User: The target is a DUF1937 domain-containing protein from Bacillota, possibly just one domain of it, and the binder is a nanobody.

Target: MNQQPLGFVAFWKATDRWFCADDQTKQMFMEKLRSVMDEARAKGVQTFGNFDCSWSCEWRYFTFWLCPNIELLEETMRKLTEIGDINLFNVQHHYVGRRTAEEFVQ

Starting nanobody: QVQLVESGGGLVQAGDSLRLSCAASGRFLSSYYRGWFRQAPGKERERVASIYYGESHTDYADSVKGRFTISRDNAKRTLYLQMNTLKPEDTAVYYCAAEEGPYGSYWGQGTQVTVSS

Backbone model:
Amino acid sequence: MNQQPLGFVAFWKATDRWFCADDQTKQMFMEKLRSVMDEARAKGVQTFGNFDCSWSCEWRYFTFWLCPNIELLEETMRKLTEIGDINLFNVQHHYVGRRTAEEFVQ
Amino acid sequence: QVQLVESGGGLVQAGDSLRLSCAASGRFLSSYYRGWFRQAPGKERERVASIYYGESHTDYADSVKGRFTISRDNAKRTLYLQMNTLKPEDTAVYYCAAEEGPYGSYWGQGTQVTVSS
Repeated sequence: MNQQPLGFVAFWKATDRWFCADDQTKQMFMEKLRSVMDEARAKGVQTFGNFDCSWSCEWRYFTFWLCPNIELLEETMRKLTEIGDINLFNVQHHYVGRRTAEEFVQ
Repeated sequence: QVQLVESGGGLVQAGDSLRLSCAASGRFLSSYYRGWFRQAPGKERERVASIYYGESHTDYADSVKGRFTISRDNAKRTLYLQMNTLKPEDTAVYYCAAEEGPYGSYWGQGTQVTVSS
């Protein structure tokens, strides 16, 4: 069964807690983040880096993923929450959508 | 390498004003500035003021709201903190903070502000 990929966009910025955390805490978090994202990419999440958007909106960055299914996206988001990427070291707002089958403007 | 340098601290009396400045050397964009933090003796470092896209989105600790103003001069790559109506409880080392890219935080070495009664 073919499932259309999901688009995921998150707007985000670091919290005061991140800035005030000591170096060991920051290093441990970065290691966990790399592990979560390496696993997600191995399972089919496509990532495209982070984009500084602070000049155009209230957020510092946005990131965009293509994800093969909602189950993988939810699993990845849960793991990011567990390690503190969401709501502890960063605040974010995100959207999920399905790719349209065809885009053509006449 | 990027270095942040705070200036403008000193010893003042309660009710006085001070203006802190933070300048950056090296490869740096004004959008990297996050804001000002402070640390009083025996206390944890705390947020004083934050700045986001432009000056339209700023945030202040309750203890300084209405008295302190954060601002940024993009042309000079300088961050400011105007501190009015200073109180003895504002005594602390004040730090400028910035973030180059995700999780790439920078701190200055701090400037001492001492407010005598």

Where do they meet?

Advisor: With each chain numbered sequentially, the nanobody's CDR3 lies against a largely hydrophobic patch that includes the target's Trp12, Trp18, Phe19, Phe29 and Tyr61, bordered by charged Lys26 and Arg60. Nanobody framework residues also touch target Phe19, CDR1 reaches Asp16, and CDR2 meets the loop around Trp55. All structures and effects here are computed predictions, assessed at the interface rather than measured.

User: What does mutating the nanobody's Ser105 to Asp do?

Advisor: Predicted affinity rises. This CDR3 serine packs against the target's Phe19 and hydrogen-bonds to Lys26. Aspartate keeps the packing, forms a salt bridge with Lys26 and adds a hydrogen bond to Trp18, so its negative charge probably suits the spot. Nanobody Glu100 also gains a backbone hydrogen bond to target Arg60. This variant becomes the baseline.

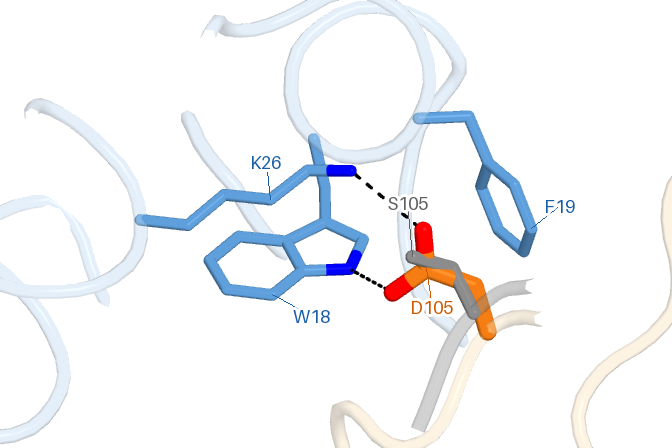
Ser105 to Asp, with the old side chain gray, the new one orange, and target Trp18, Phe19 and Lys26 blue. In every panel, a dashed line is a polar contact in that particular model; only those that persist from model to model count as bonds in the text.

User: And Ser31 to Asp, in CDR1?

Advisor: Predicted affinity falls, so the baseline stays. Serine only grazes the target's Ser54 and Arg60, and aspartate makes no lasting contact. The nanobody's Tyr32 and Tyr33 gain packing, but its Arg34 loses its hold on target Ala14, Asp16 and Phe19. The cost may therefore be indirect, through a shift in CDR1.

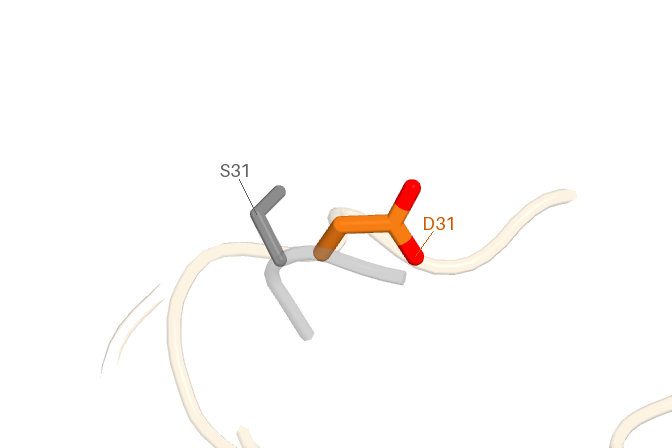
Ser31 to Asp, with the old binder overlaid on the new pose and no target residue near enough to draw.

User: What about Glu99 to Thr, in CDR3?

Advisor: Predicted affinity falls sharply, and no reliable pose emerges. Glutamate packs against the target's Phe19 and Tyr61, hydrogen-bonds to Tyr61, and holds Arg60 through both a salt bridge and a backbone hydrogen bond. Threonine is shorter and neutral, so it presumably cannot maintain that network.

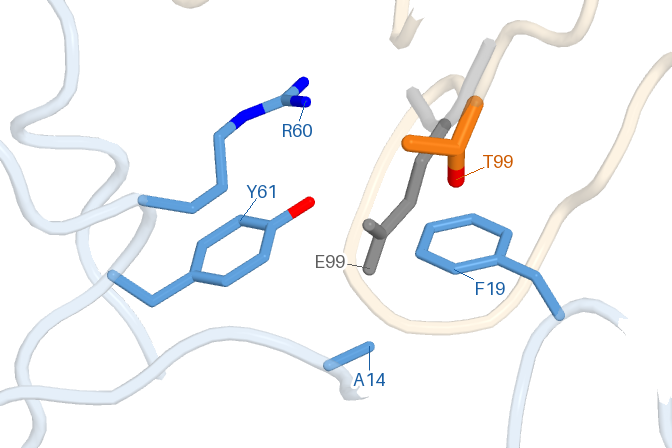
Glu99 to Thr, with target Ala14, Phe19, Arg60 and Tyr61.

User: Glu99 to Ser?

Advisor: Again there is a large fall in predicted affinity, with the binding mode uncertain. Serine can hydrogen-bond, but lacks the charge and reach that glutamate brings to the target's Arg60.

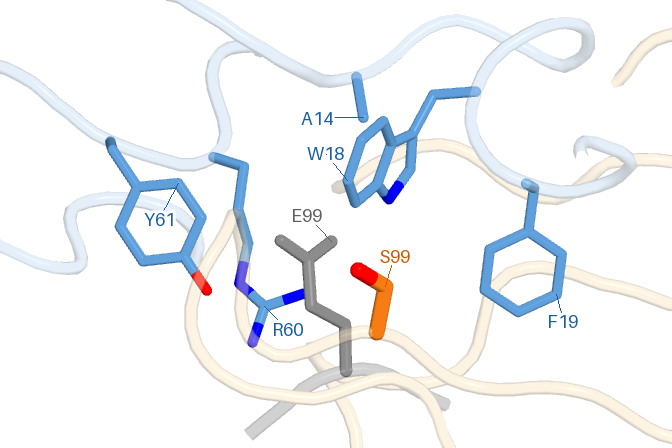
Glu99 to Ser beside target Ala14, Trp18, Phe19, Arg60 and Tyr61.

User: How do Glu100 to Val and Tyr103 to Thr fare together?

Advisor: Predicted affinity falls steeply. Valine retains the backbone hydrogen bond from position 100 to target Arg60. Tyr103, also in CDR3, nestles among the target's Trp12, Trp18, Phe29, Met30 and Leu33 and hydrogen-bonds to Asp85 and Asn90, whereas threonine touches only Met30. Nanobody Asp105 also loses its bond to target Trp18. The vacated pocket is the likelier cause, though this pair cannot separate the mutations.

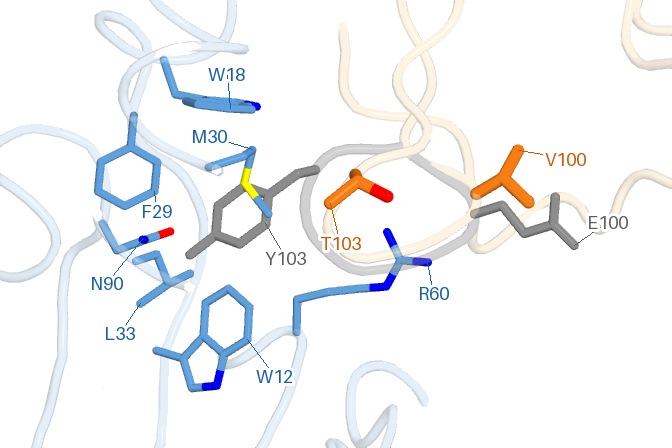
Glu100 to Val and Tyr103 to Thr, with target Trp12, Trp18, Phe29, Met30, Leu33, Arg60 and Asn90.

User: And Tyr53 to Phe with Pro102 to Arg?

Advisor: The pair brings a large fall in predicted affinity. In CDR2, phenylalanine packs against the target's Ser54 and Trp55 as tyrosine does. In CDR3, proline rests on target Trp12, Asn50 and Tyr61, while arginine merely brushes Trp12 and Met30. Nanobody Glu100 loses its backbone bond too. A long, charged chain may fit poorly in proline's place, but neither mutation is tested alone.

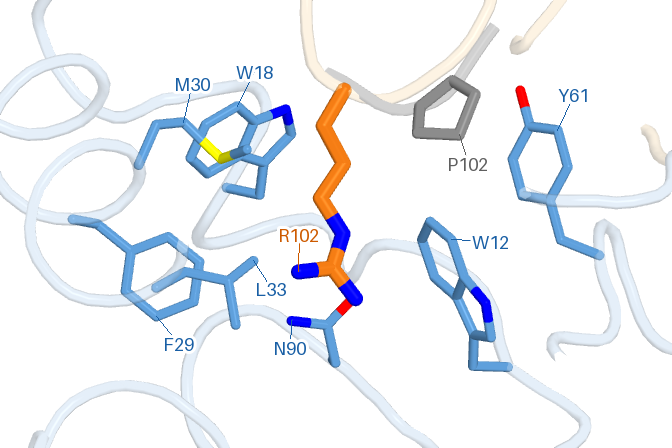
Pro102 to Arg, with target residues including Trp12, Met30 and Tyr61.

User: What happens with Tyr103 to Ser alone?

Advisor: Predicted affinity falls a long way. Serine contacts only the target's Met30, giving up the aromatic packing and both hydrogen bonds. Nanobody Tyr53 gains contact with target Glu58, but Glu100 and Pro102 each lose an interaction, suggesting that the tyrosine also steadies its own loop.

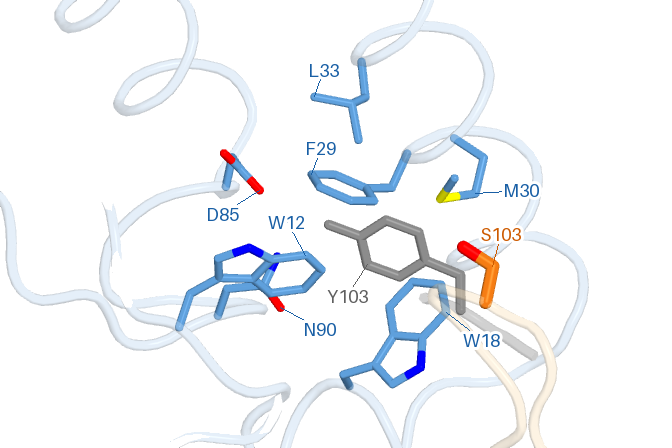
Tyr103 to Ser among target Trp12, Trp18, Phe29, Met30, Leu33, Asp85 and Asn90.

User: How about Glu99 to Trp?

Advisor: Predicted affinity falls heavily, and the complex cannot be placed with confidence. Tryptophan might seem to suit the target's Phe19 and Tyr61, but it is bulky and cannot form the salt bridge to Arg60.

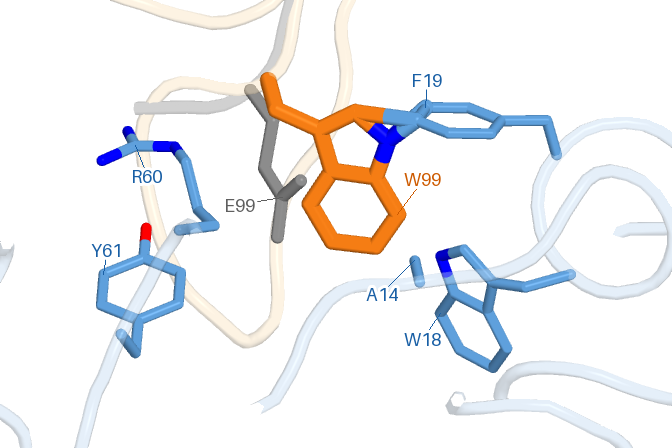
Glu99 to Trp, with target Ala14, Trp18, Phe19, Arg60 and Tyr61.

User: Glu99 to Lys?

Advisor: The fall in predicted affinity is large, again without a dependable pose. Lysine has length but the opposite charge, which would be expected to repel the target's Arg60.

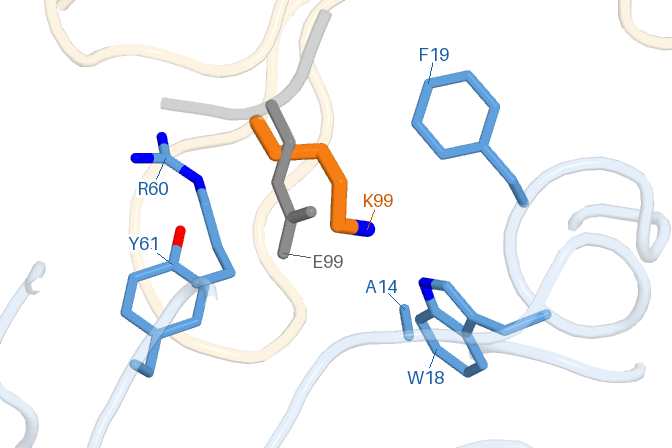
Glu99 to Lys near target Ala14, Trp18, Phe19, Arg60 and Tyr61.

User: What does Asp105 to Lys do?

Advisor: Predicted affinity falls sharply. Lysine still packs on the target's Phe19 and finds the backbone of Ala21, but the Trp18 hydrogen bond goes, and the salt bridge with Lys26 gives way to two neighboring positive charges. Elsewhere, small gains accompany lost hydrogen bonds from nanobody Glu100 and Tyr103. Together with the serine and aspartate results, this points to a preference for negative charge, so Asp105 stays.

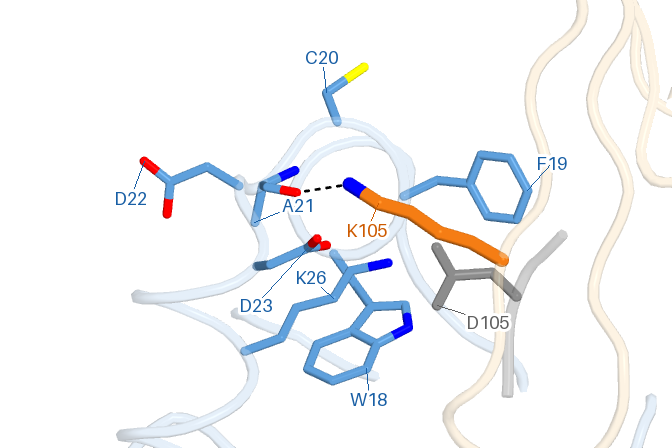
Asp105 to Lys, with target residues including Trp18, Phe19, Ala21 and Lys26.

User: And Glu99 to Met?

Advisor: Predicted affinity falls far below the baseline, with no trustworthy pose. Methionine is close to glutamate in size, which suggests that filling the space is not enough without a carboxylate for the target's Arg60 and Tyr61.

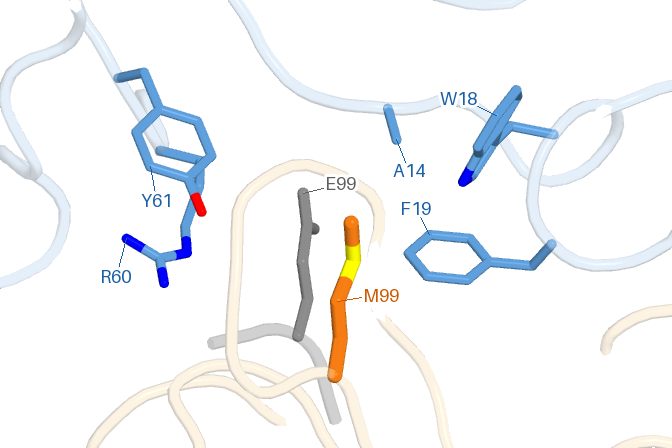
Glu99 to Met beside target Ala14, Trp18, Phe19, Arg60 and Tyr61.

User: What about Arg34 to Lys with Pro102 to Phe?

Advisor: Together they cause a steep fall in predicted affinity and leave the pose unresolved. In the baseline, CDR1's Arg34 forms a salt bridge with target Asp16, hydrogen-bonds to the Ala14 backbone and packs on Phe19. Lysine keeps the charge but offers fewer hydrogen-bonding options, while phenylalanine is bulkier than proline and frees the backbone. Either could be responsible.

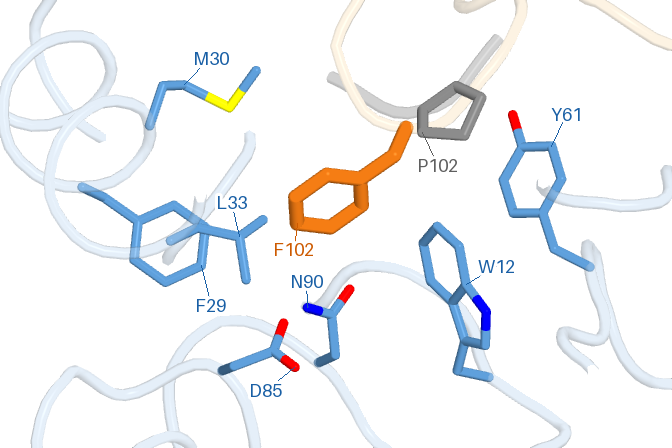
Pro102 to Phe, with target residues including Trp12, Phe29 and Tyr61.

User: Glu99 to Thr with Asp105 to Ala?

Advisor: Predicted affinity falls greatly, and the pose is again uncertain. This removes the acidic partners of both Arg60 and Lys26 on the target. Thr99 alone already has such an effect, so alanine's share is unknown.

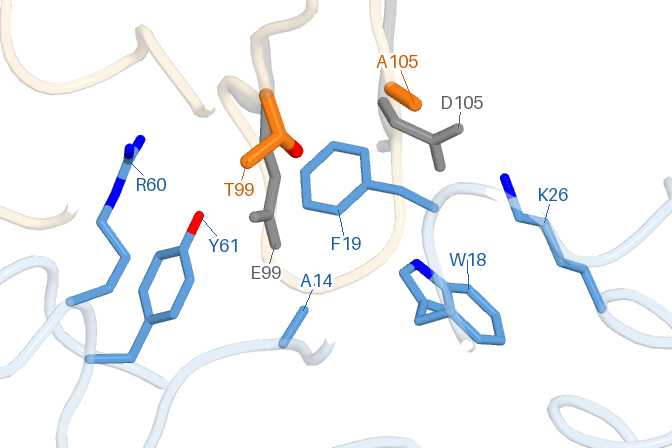
Glu99 to Thr and Asp105 to Ala, with target Ala14, Trp18, Phe19, Lys26, Arg60 and Tyr61.

User: How does Tyr103 to Ile fare?

Advisor: It shows a large fall in predicted affinity. Although hydrophobic, isoleucine reaches only the target's Met30, and nanobody Glu99, Glu100 and Pro102 each lose an interaction. A short, branched side chain apparently cannot stand in for the long ring and its hydroxyl.

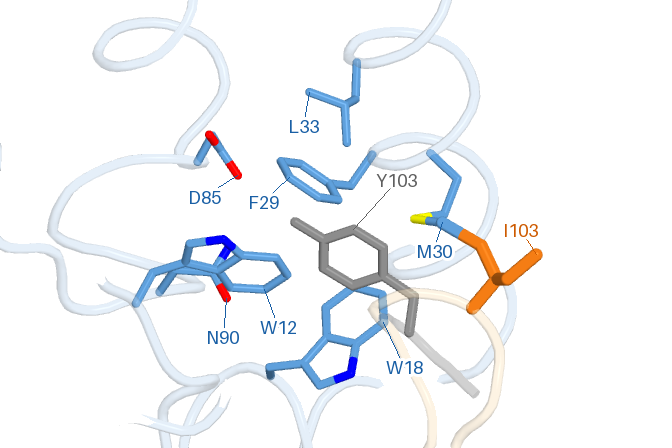
Tyr103 to Ile among target Trp12, Trp18, Phe29, Met30, Leu33, Asp85 and Asn90.

User: And His57 to Arg, in CDR2?

Advisor: Predicted affinity rises, and this becomes the baseline. Both side chains only skim the target's Glu58, and nanobody Tyr52 loses its packing on target Lys13. Attraction to Glu58 is conceivable, but no salt bridge appears, and the contacts do not explain the gain.

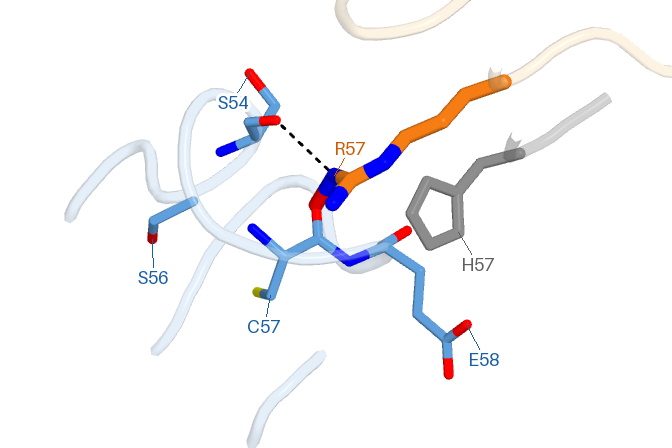
His57 to Arg, with target Ser54, Ser56, Cys57 and Glu58.

User: What about Tyr103 to Leu?

Advisor: Predicted affinity falls steeply. In this baseline, tyrosine also touches the target's Ala14 and Phe89. Leucine retains packing on Trp12, Trp18 and Phe29, but loses the rest of the pocket and the hydrogen bonds to Asp85 and Asn90. Partial hydrophobic filling seems insufficient.

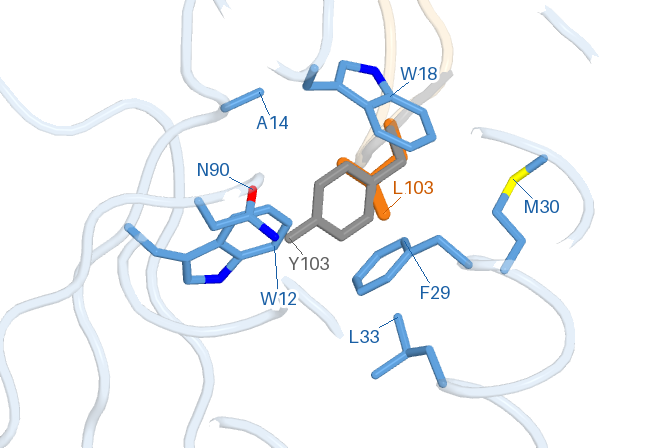
Tyr103 to Leu beside target Trp12, Ala14, Trp18, Phe29, Met30, Leu33 and Asn90.

User: What do Arg57 to Ser and Gly104 to Arg do together?

Advisor: Predicted affinity rises, and both mutations enter the baseline. Ser57 gives up arginine's faint touch on target Glu58, and CDR3 position 104 has no persistent target contact as either glycine or arginine. The contacts offer no explanation, and neither mutation can be credited alone. Evidently the modelled interface does not require a positive charge at 57.

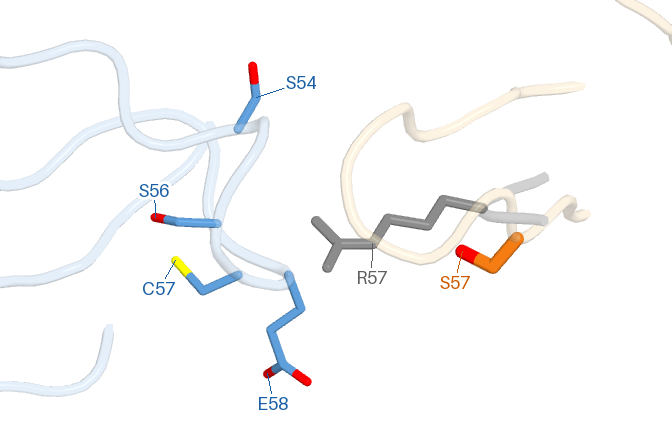
Arg57 to Ser, with target Ser54, Ser56, Cys57 and Glu58.

User: And Pro102 to Thr?

Advisor: Predicted affinity falls markedly, leaving the baseline in place. Threonine keeps contact with the target's Trp12 and hydrogen-bonds to Asn50, but no longer packs on Tyr61. Nanobody Glu55 also loses its like-charge contact with target Glu58. Proline's compact ring probably matters both for packing and for shaping CDR3.

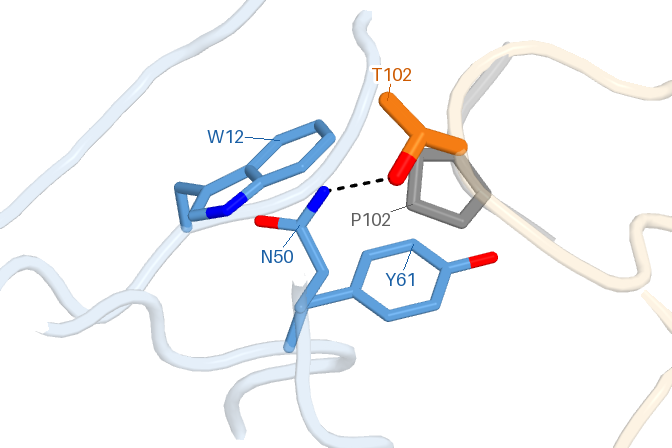
Pro102 to Thr near target Trp12, Asn50 and Tyr61.

User: Which design is best overall?

Advisor: The one carrying His57 to Ser, Gly104 to Arg and Ser105 to Asp relative to the start. Its predicted affinity is far higher, and its interface is modelled with confidence.

Final nanobody: QVQLVESGGGLVQAGDSLRLSCAASGRFLSSYYRGWFRQAPGKERERVASIYYGESSTDYADSVKGRFTISRDNAKRTLYLQMNTLKPEDTAVYYCAAEEGPYRDYWGQGTQVTVSS

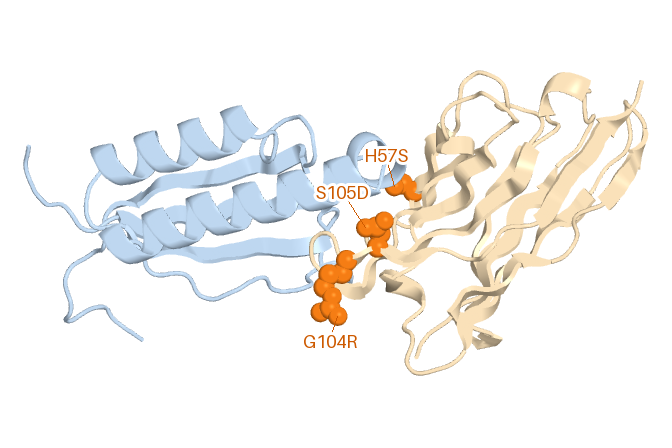
The final complex, with the target pale blue, the binder pale orange and the side chains that differ from the start as orange spheres.

User: So what does this target want from a binder?

Advisor: The predictions favor an interface carried by CDR3. Binder position 103 wants tyrosine, filling the target's pocket around Trp12, Trp18 and Phe29 and hydrogen-bonding to Asp85 and Asn90. Acidic residues should face the target's positive charges: Glu99 opposite Arg60, and Asp105 opposite Lys26. Proline is favored at 102, against target Trp12 and Tyr61.

Around this core, the best model has binder Arg34 and Arg47 paired with target Asp16, and binder Phe37 and Trp107 against target Phe19, though none is tested singly. Binder positions 57 and 104 make little contact and appear to allow variation.

The predictions disfavor small or aliphatic residues at 103, neutral or positive ones at 99, lysine at 105, replacing Pro102, and aspartate at 31, which seems to unsettle the binder's Arg34.